# Mutating a minibinder against a Chloroflexota transcriptional repressor

The target is a transcriptional repressor from a Chloroflexota bacterium.

Target sequence: MVETPTQAALQQTGVRLTPQRLAIAGLLSQTGKEASAQEVYDRVRRRHPYIGRATVFRSLDRLVAAGLAQRLERPGHVSAYVWCEPGHHHHLICTTCRNVEDLGEDAVAPLAASIAHERGFRVDHATLDFYGECRNCSSRHGRGKPVATRKRKELTNRASR

Starting binder, the first template: GRRYRIRITFRPVVNGVETTQIEEYVVEESELPFVVDVEVDGIIIRITIELESENDLDLFYEPLNASEEEMTKLFPNGMNDEEIEPLSSQ

A model of the two together, with the target as the first chain:
């Protein structure tokens, strides 16, 4: 029997392996999008109607605790979840289509180094999520040239809505 | 030891009517993992309660005598809700 990457990841972290948890983790890992707990529940129920809401919500929390998912904040104080492969702690989240793109440590390392240099602050860990509009969604608005993207520091309070 | 009140509300649909069956336990941390088998309309469900971390429990539900199809027939709107309340440490 060939284990799926999701099944192998669950076993390696010591998370208790159940059919319900596999279904939840599989949905989250294969979508490539962030999803709220309610959205995960609605999708899981289509194939597994007996799985209760509490099981879904708790399973998502356990995936986060195990480092296999990351909790994000949507506007309006709604938590969302994204599958988190090892070493992937930074994301670009499209607020139009909900697609999630991983942003590697190399893109963030210069910022961490700048902070350490300018402030004398040792950065042990960083998690950075950027909310905006992906190229595909931006191109649907344009009549002519693509929307120019600029790196701009956002006040972090927008990410916590 | 620390104690927890755990209330599980199963919501089976029997003869087209959704009903409730409430299971309530008070367990001490020293009794974890706590395992109990409950019967809901002929289906036996094993409930396992484990300590995940301080003040945080994990719950698992395993049908012992039912297929997924049978579970879906009994619980077409989801099997249960849960309430977990830490009790005093006195």
């Amino acid at each position: 029997m060939v284990e799926t990457p999701t099944q192998a990841a669950l076993q390696q972290t010591g998370v208790r392996l159940t059919p319900q948890r596999l279904a939840i983790a599989g949905l989250l890992s294969q979508t490539g999008k962030e999803a709220s707990a309610q959205e995960v529940y609605d999708r899981v129920r289509r194939r597994h109607p007996y799985i209760g809401r509490a099981t879904v919500f708790r399973s998502l929390d356990r995936l986060v605790a195990a480092g296999l998912a990351q909790r994000l904040e949507r506007p309006g104080h709604v938590s969302a979840y994204v599958w988190c492969e090892p070493g992937h702690h930074h994301h670009l989240i499209c607020t139009t289509c909900r697609n999630v793109e991983d942003l590697g440590e190399d893109a963030v390392a210069p910022l961490a180094a700048s902070i350490a240099h300018e402030r004398g602050f040792r950065v042990d860990h960083a998690t950075l999520d950027f909310y905006g509009e992906c190229r595909n969604c931006s191109s649907r608005h344009g009549r002519g040239k693509p929307v120019a993207t600029r790196k701009r520091k956002e006040l972090t309070n927008r990410a916590s809505r | 030891g620390r104690r927890y009140r755990i209330r599980i509300t199963f919501r089976p649909v029997v003869n087209g009517v959704e009903t409730t069956q409430i299971e309530e336990y008070v367990v001490e941390e020293s009794e974890l993992p706590f395992v109990v088998d409950v019967e809901v309309d002929g289906i036996i469900i094993r409930i396992t309660i484990e300590l995940e971390s301080e003040n945080d429990l994990d719950l698992f539900y395993e049908p012992l005598n039912a297929s997924e199809e049978e579970m879906t027939k009994l619980f077409p709107n989801g099997m249960n809700d849960e309430e977990i309340e830490p009790l005093s440490s006195q």

All structures and outcomes here are computed predictions rather than measurements, and real binding may differ.

1. The binder's strand residue Asp58 forms salt bridges with target Arg21, Arg58 and Arg62, while its loop residue Asn77 only grazes target Tyr41 and Pro49. Which way does predicted affinity move with p.Asp58Glu + p.Asn77Ser? Sharply downward, so the template stays. The variant cannot be placed on the target with confidence. Glutamate keeps the charge but adds a methylene group, which may misalign it among the arginines, although either mutation could be responsible.

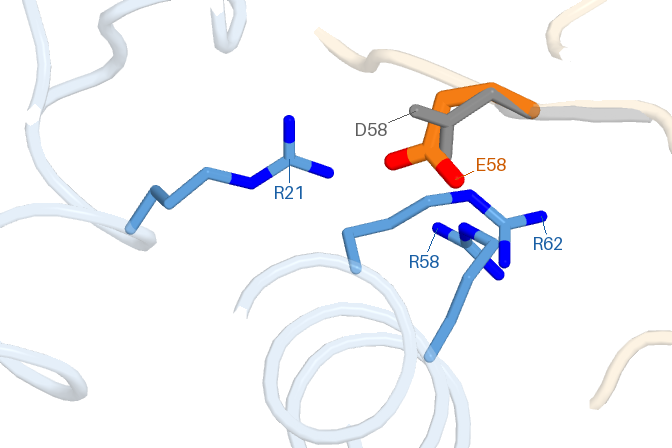
Close-up of p.Asp58Glu with the variant laid onto the template's pose, showing the old side chain in gray, the new one in orange, and target Arg21, Arg58 and Arg62 in blue. These views use one predicted model apiece and draw its polar contacts as dashes; the text counts only contacts that most of the models share.

2. Glu68, in the binder's helix, hydrogen-bonds to target His48 and rests against target Tyr50. What does p.Glu68Lys do to the modelled strength of the complex? It weakens it, and the mutation is dropped. Lys68 hydrogen-bonds to the backbone of target Arg47 but brings a positive charge close to that arginine. Repulsion probably outweighs both this bond and a new one from the backbone of binder Pro76 to target Arg45.

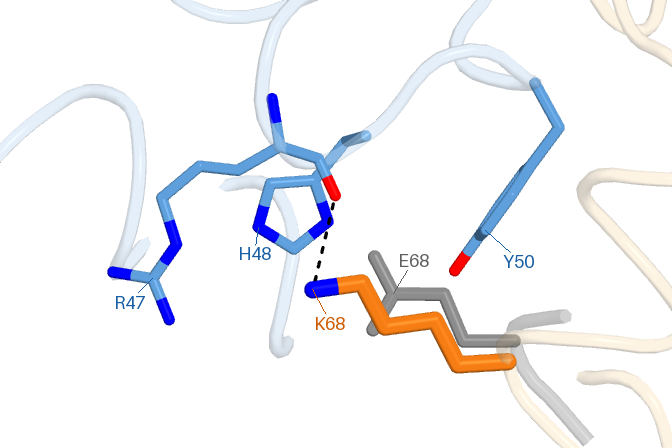
The p.Glu68Lys mutation beside target Arg47, His48 and Tyr50.

3. Binder Leu57 and Leu59 hydrogen-bond through their backbones to target Arg62 and Arg58, respectively. Does p.Leu57Lys + p.Leu59Val give better predicted affinity than the template has? No, poorer, and neither mutation is kept. Val59 retains its backbone bond, but Lys57 loses its own and merely brushes target Arg58. A positive side chain among arginines is a plausible cause, though the valine's part cannot be separated.

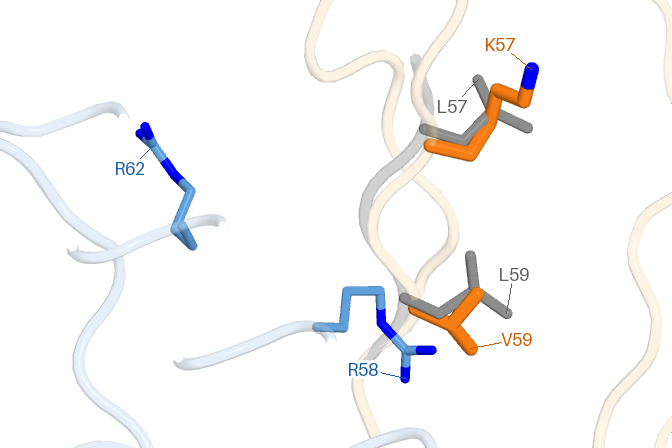
The p.Leu57Lys + p.Leu59Val mutations with target Arg58 and Arg62.

4. Phe10, in the binder's first strand, has no lasting contact with the target. Would you estimate that p.Phe10Met strengthens, weakens or preserves binding? It preserves it, by this prediction, and the template is unchanged. Met10 makes no consistent contact either, so the interface probably feels little of this exchange between hydrophobic side chains.

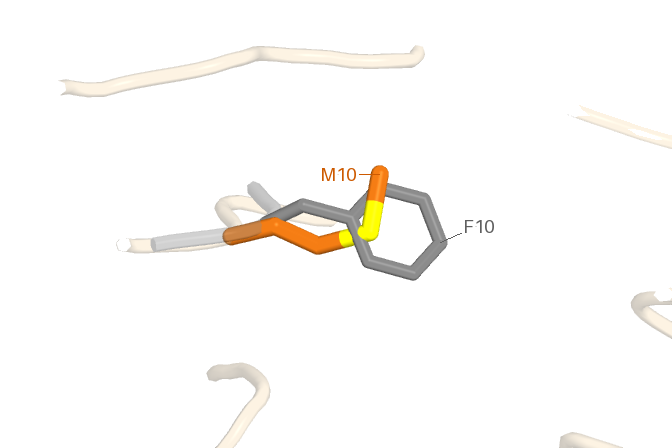
The p.Phe10Met mutation, with no target residue near enough to draw.

5. Glu82, in the binder's sixth strand, lies against target Ala54 and forms a salt bridge with target Arg58. How would you characterise the outcome of p.Glu82Met? Severely impaired binding is predicted, so the template stands. No reliable arrangement of the complex emerges. Methionine has a similar length but no charge, which suggests that pairing with the arginine matters here.

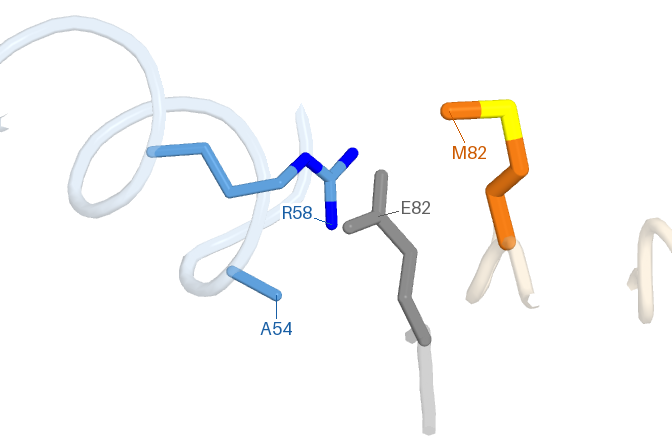
The p.Glu82Met mutation with target Ala54 and Arg58.

6. Binder Asn77 makes only glancing contact with target Tyr41 and Pro49. What does p.Asn77Thr do to the computed affinity? It lowers it greatly, and asparagine stays. The variant has no dependable position on the target, a result that such faint contacts do not explain. Asparagine may allow a loop shape that the branched threonine resists. This sensitivity also cautions against blaming the first variant's loss on binder Glu58 alone.

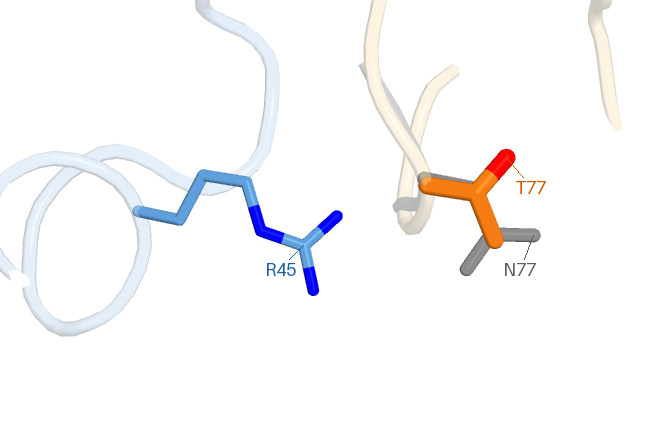
The p.Asn77Thr variant laid onto the template's pose, with target Arg45.

7. Glu52, in the binder's fourth strand, leans on target Arg62, while binder Glu82 meets target Ala54 and Arg58. In which direction does predicted affinity move with p.Glu52Met + p.Glu82Asp? Upward, and this variant becomes the template. Met52 only skims target Arg62, Asp82 keeps the salt bridge to target Arg58, and binder Leu59 now rests against that same Arg58. The shorter acid may hold the arginine closer to the binder, but neither mutation can be credited alone.

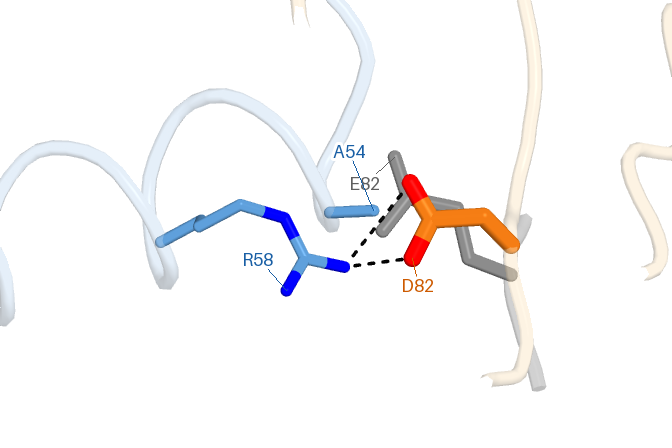
The p.Glu82Asp mutation with target Ala54 and Arg58.

8. The binder's loop residue Met79 lies against target Tyr50, and their backbones share a hydrogen bond. What does p.Met79Arg do to the modelled strength of the complex? It strengthens it, so Arg79 joins the template. The arginine itself hardly reaches target Tyr41, but the binder shifts position. Its Met52 now meets target Arg21, its Leu59 backbone bonds to target Gln20, and its Tyr61 settles against target Tyr50. Meanwhile, binder Leu59 stops packing against target Arg58, and binder Glu68 leaves target His48 and Tyr50. The gain probably comes from this reseating more than from any contact of Arg79.

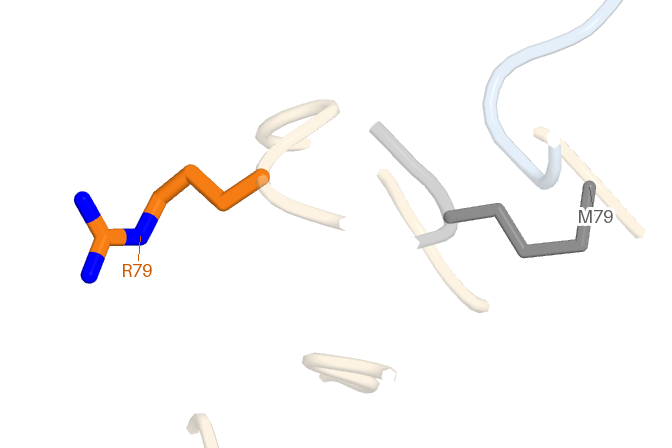
The p.Met79Arg mutation, with the old binder laid onto the new pose and no target residue near enough to draw.

9. Ile84, in the binder's sixth strand, sits against target Arg58. Does p.Ile84Tyr give better predicted affinity than the template has? No, about equal, and isoleucine remains. Tyr84 covers the same arginine, suggesting that either bulky side chain serves. Changes elsewhere seem to cancel: binder Met71 gains contact with target Pro49, for example, while binder Tyr61 loses target Gly52 and Thr55.

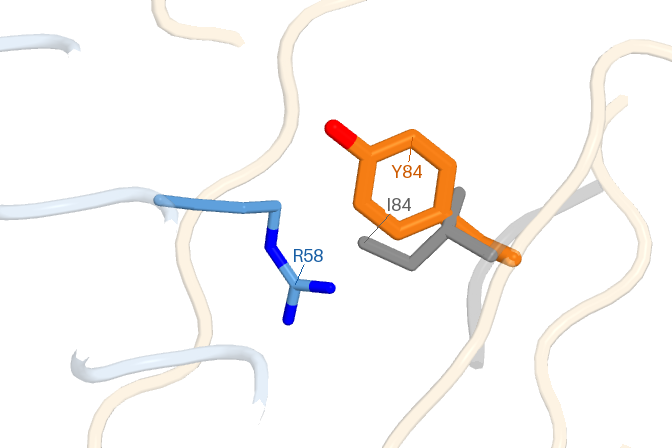
The p.Ile84Tyr mutation beside target Arg58.

10. The binder's loop residue Asn80 hydrogen-bonds to the backbone of target Pro49 and Tyr50, and its own backbone pairs with that of target Arg53. What is your best estimate: does p.Asn80Ser strengthen, weaken or preserve binding? It weakens it greatly, by this prediction, and is discarded. Ser80 loses those bonds and just grazes target Gly52. Binder Tyr61 and Phe75 also lose contacts, although binder Arg79 reaches target Tyr50. Serine is probably too short to replace an amide that fastens the two loops together.

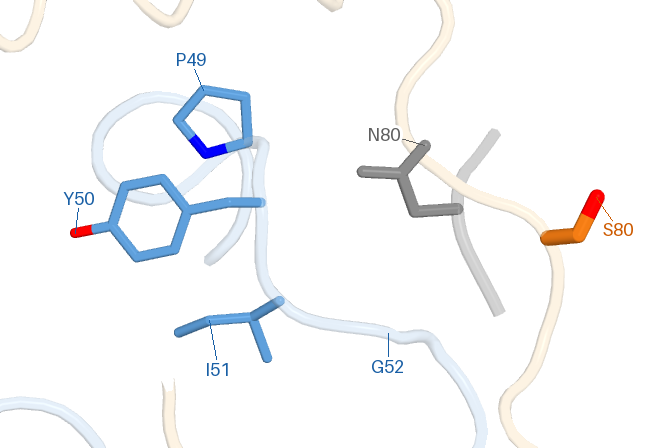
The p.Asn80Ser mutation with target Pro49, Tyr50, Ile51 and Gly52.

11. Binder Glu50, in the fourth strand, forms a salt bridge with target Arg16. Binder Asp82 pairs with target Arg58 and now hydrogen-bonds to both the side chain and backbone of target Thr55. How would you describe the outcome of p.Glu50Asp + p.Asp82Glu? Predicted binding is badly impaired, and the template holds. No trustworthy placement is found even though both charges are conserved. Reach therefore seems to matter at one or both positions.

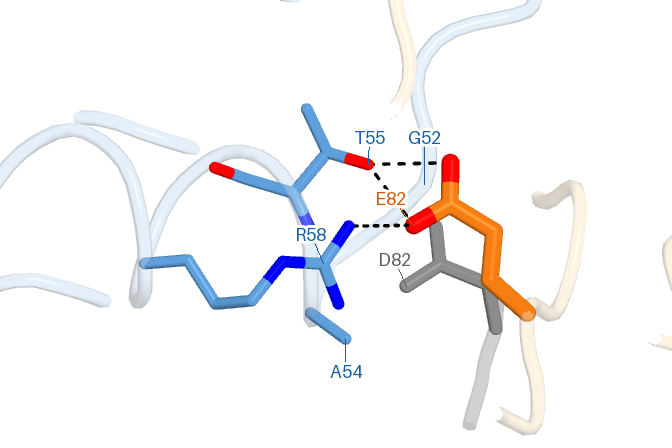
The p.Asp82Glu mutation with target Gly52, Ala54, Thr55 and Arg58.

12. In the current template, binder Phe10 lightly touches target Tyr50. What does p.Phe10Met do to the expected affinity in this setting? Nothing meaningful, so phenylalanine stays. Met10 has no stable target contact. Among other adjustments, binder Phe60 gains contact with target Pro19 and Gln20, while binder Glu68 stops packing against target Arg47. Position 10 again appears peripheral.

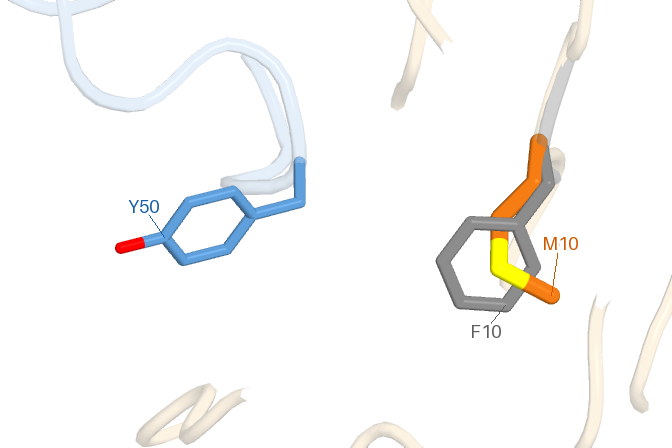
The p.Phe10Met mutation near target Tyr50.

13. Leu59, in the binder's fifth strand, hydrogen-bonds through its backbone to target Gln20. Which way does computed affinity move with p.Leu59Phe? It stays about where it is, and the template keeps leucine. Phe59 preserves the bond and adds contact with target Arg58, but binder Tyr61 loses target Gly52 and Thr55. A backbone bond can survive a change of side chain, and the added packing may simply offset losses elsewhere.

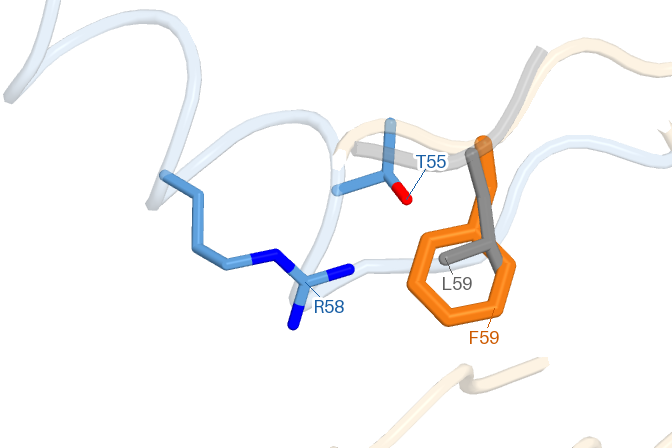
The p.Leu59Phe mutation with target Thr55 and Arg58.

14. The backbone of the binder's loop residue Gly78 hydrogen-bonds to target Tyr41 and Arg45, while binder Asp82 holds target Thr55 and Arg58. What does p.Gly78Tyr + p.Asp82Thr do to the predicted strength of the complex? It weakens it severely, and both mutations are dropped. The binder's placement becomes uncertain. Tyrosine may crowd or strain a turn suited to glycine, and threonine cannot form the salt bridge. Either could account for the loss.

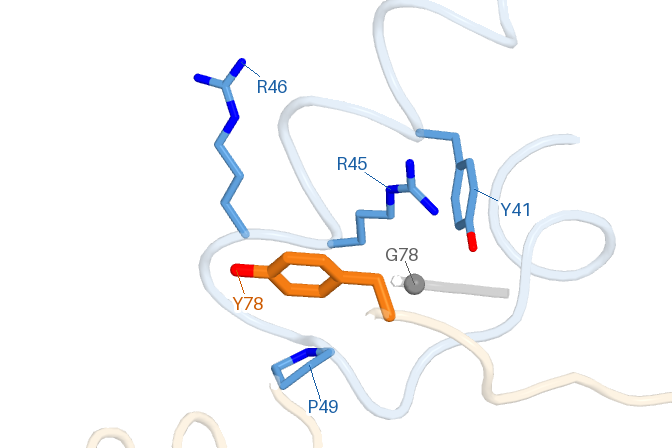
The p.Gly78Tyr mutation with target Tyr41, Arg45, Arg46 and Pro49.

15. Phe60, in the binder's fifth strand, rests against target Thr18 and Arg21. Does p.Phe60Ile give better predicted affinity than the template has? Yes, and the mutation is carried forward. Ile60 touches the same residues, so the contacts alone do not explain the gain. A smaller, branched hydrophobic side chain may fit more comfortably beside the threonine and the arginine's hydrocarbon stem.

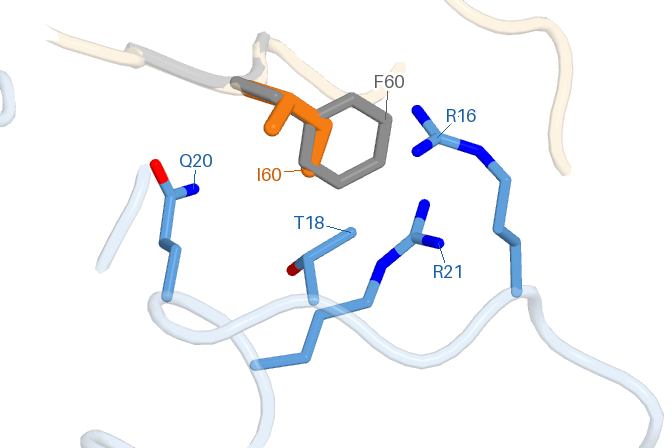
The p.Phe60Ile mutation with target Arg16, Thr18, Gln20 and Arg21.

The best design overall carries p.Glu52Met + p.Phe60Ile + p.Met79Arg + p.Glu82Asp. Its interface is modelled with confidence, and it is predicted to bind far better than the starting binder.

Final sequence: GRRYRIRITFRPVVNGVETTQIEEYVVEESELPFVVDVEVDGIIIRITIELMSENDLDLIYEPLNASEEEMTKLFPNGRNDDEIEPLSSQ

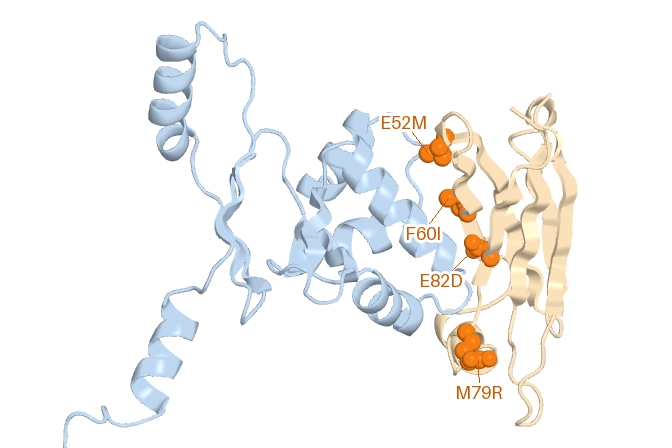
The whole final complex, with the target in pale blue, the binder in pale orange and the side chains that differ from the start as orange spheres.

Against this arginine-rich site, the predictions favor acids of suitable length. Binder Glu50 pairs with target Arg16 and Arg21, binder Asp56 with target Arg62, and binder Asp58 with target Arg21 and Arg62. The binder's Glu68, Asp81 and Asp82 meet the target's Arg47, Arg53 and Arg58, respectively.

They also favor hydrophobic packing around those charges: binder Met52 and Ile60 beside target Arg21, binder Tyr61, Met71 and Phe75 around target Tyr50, and isoleucine or tyrosine at binder position 84. Backbone hydrogen bonds secure binder positions 57, 59 and 61, while the binder's Asn77, Gly78 and Asn80 hold its loop to the target.

The predictions argue against replacing those loop residues, removing the charge at binder position 82, or treating aspartate and glutamate as interchangeable. They also disfavor lysine close to the target's arginines, most clearly at binder position 68. Positive charge still has to be judged site by site, since arginine is favored at binder position 79, where it makes little contact with the target.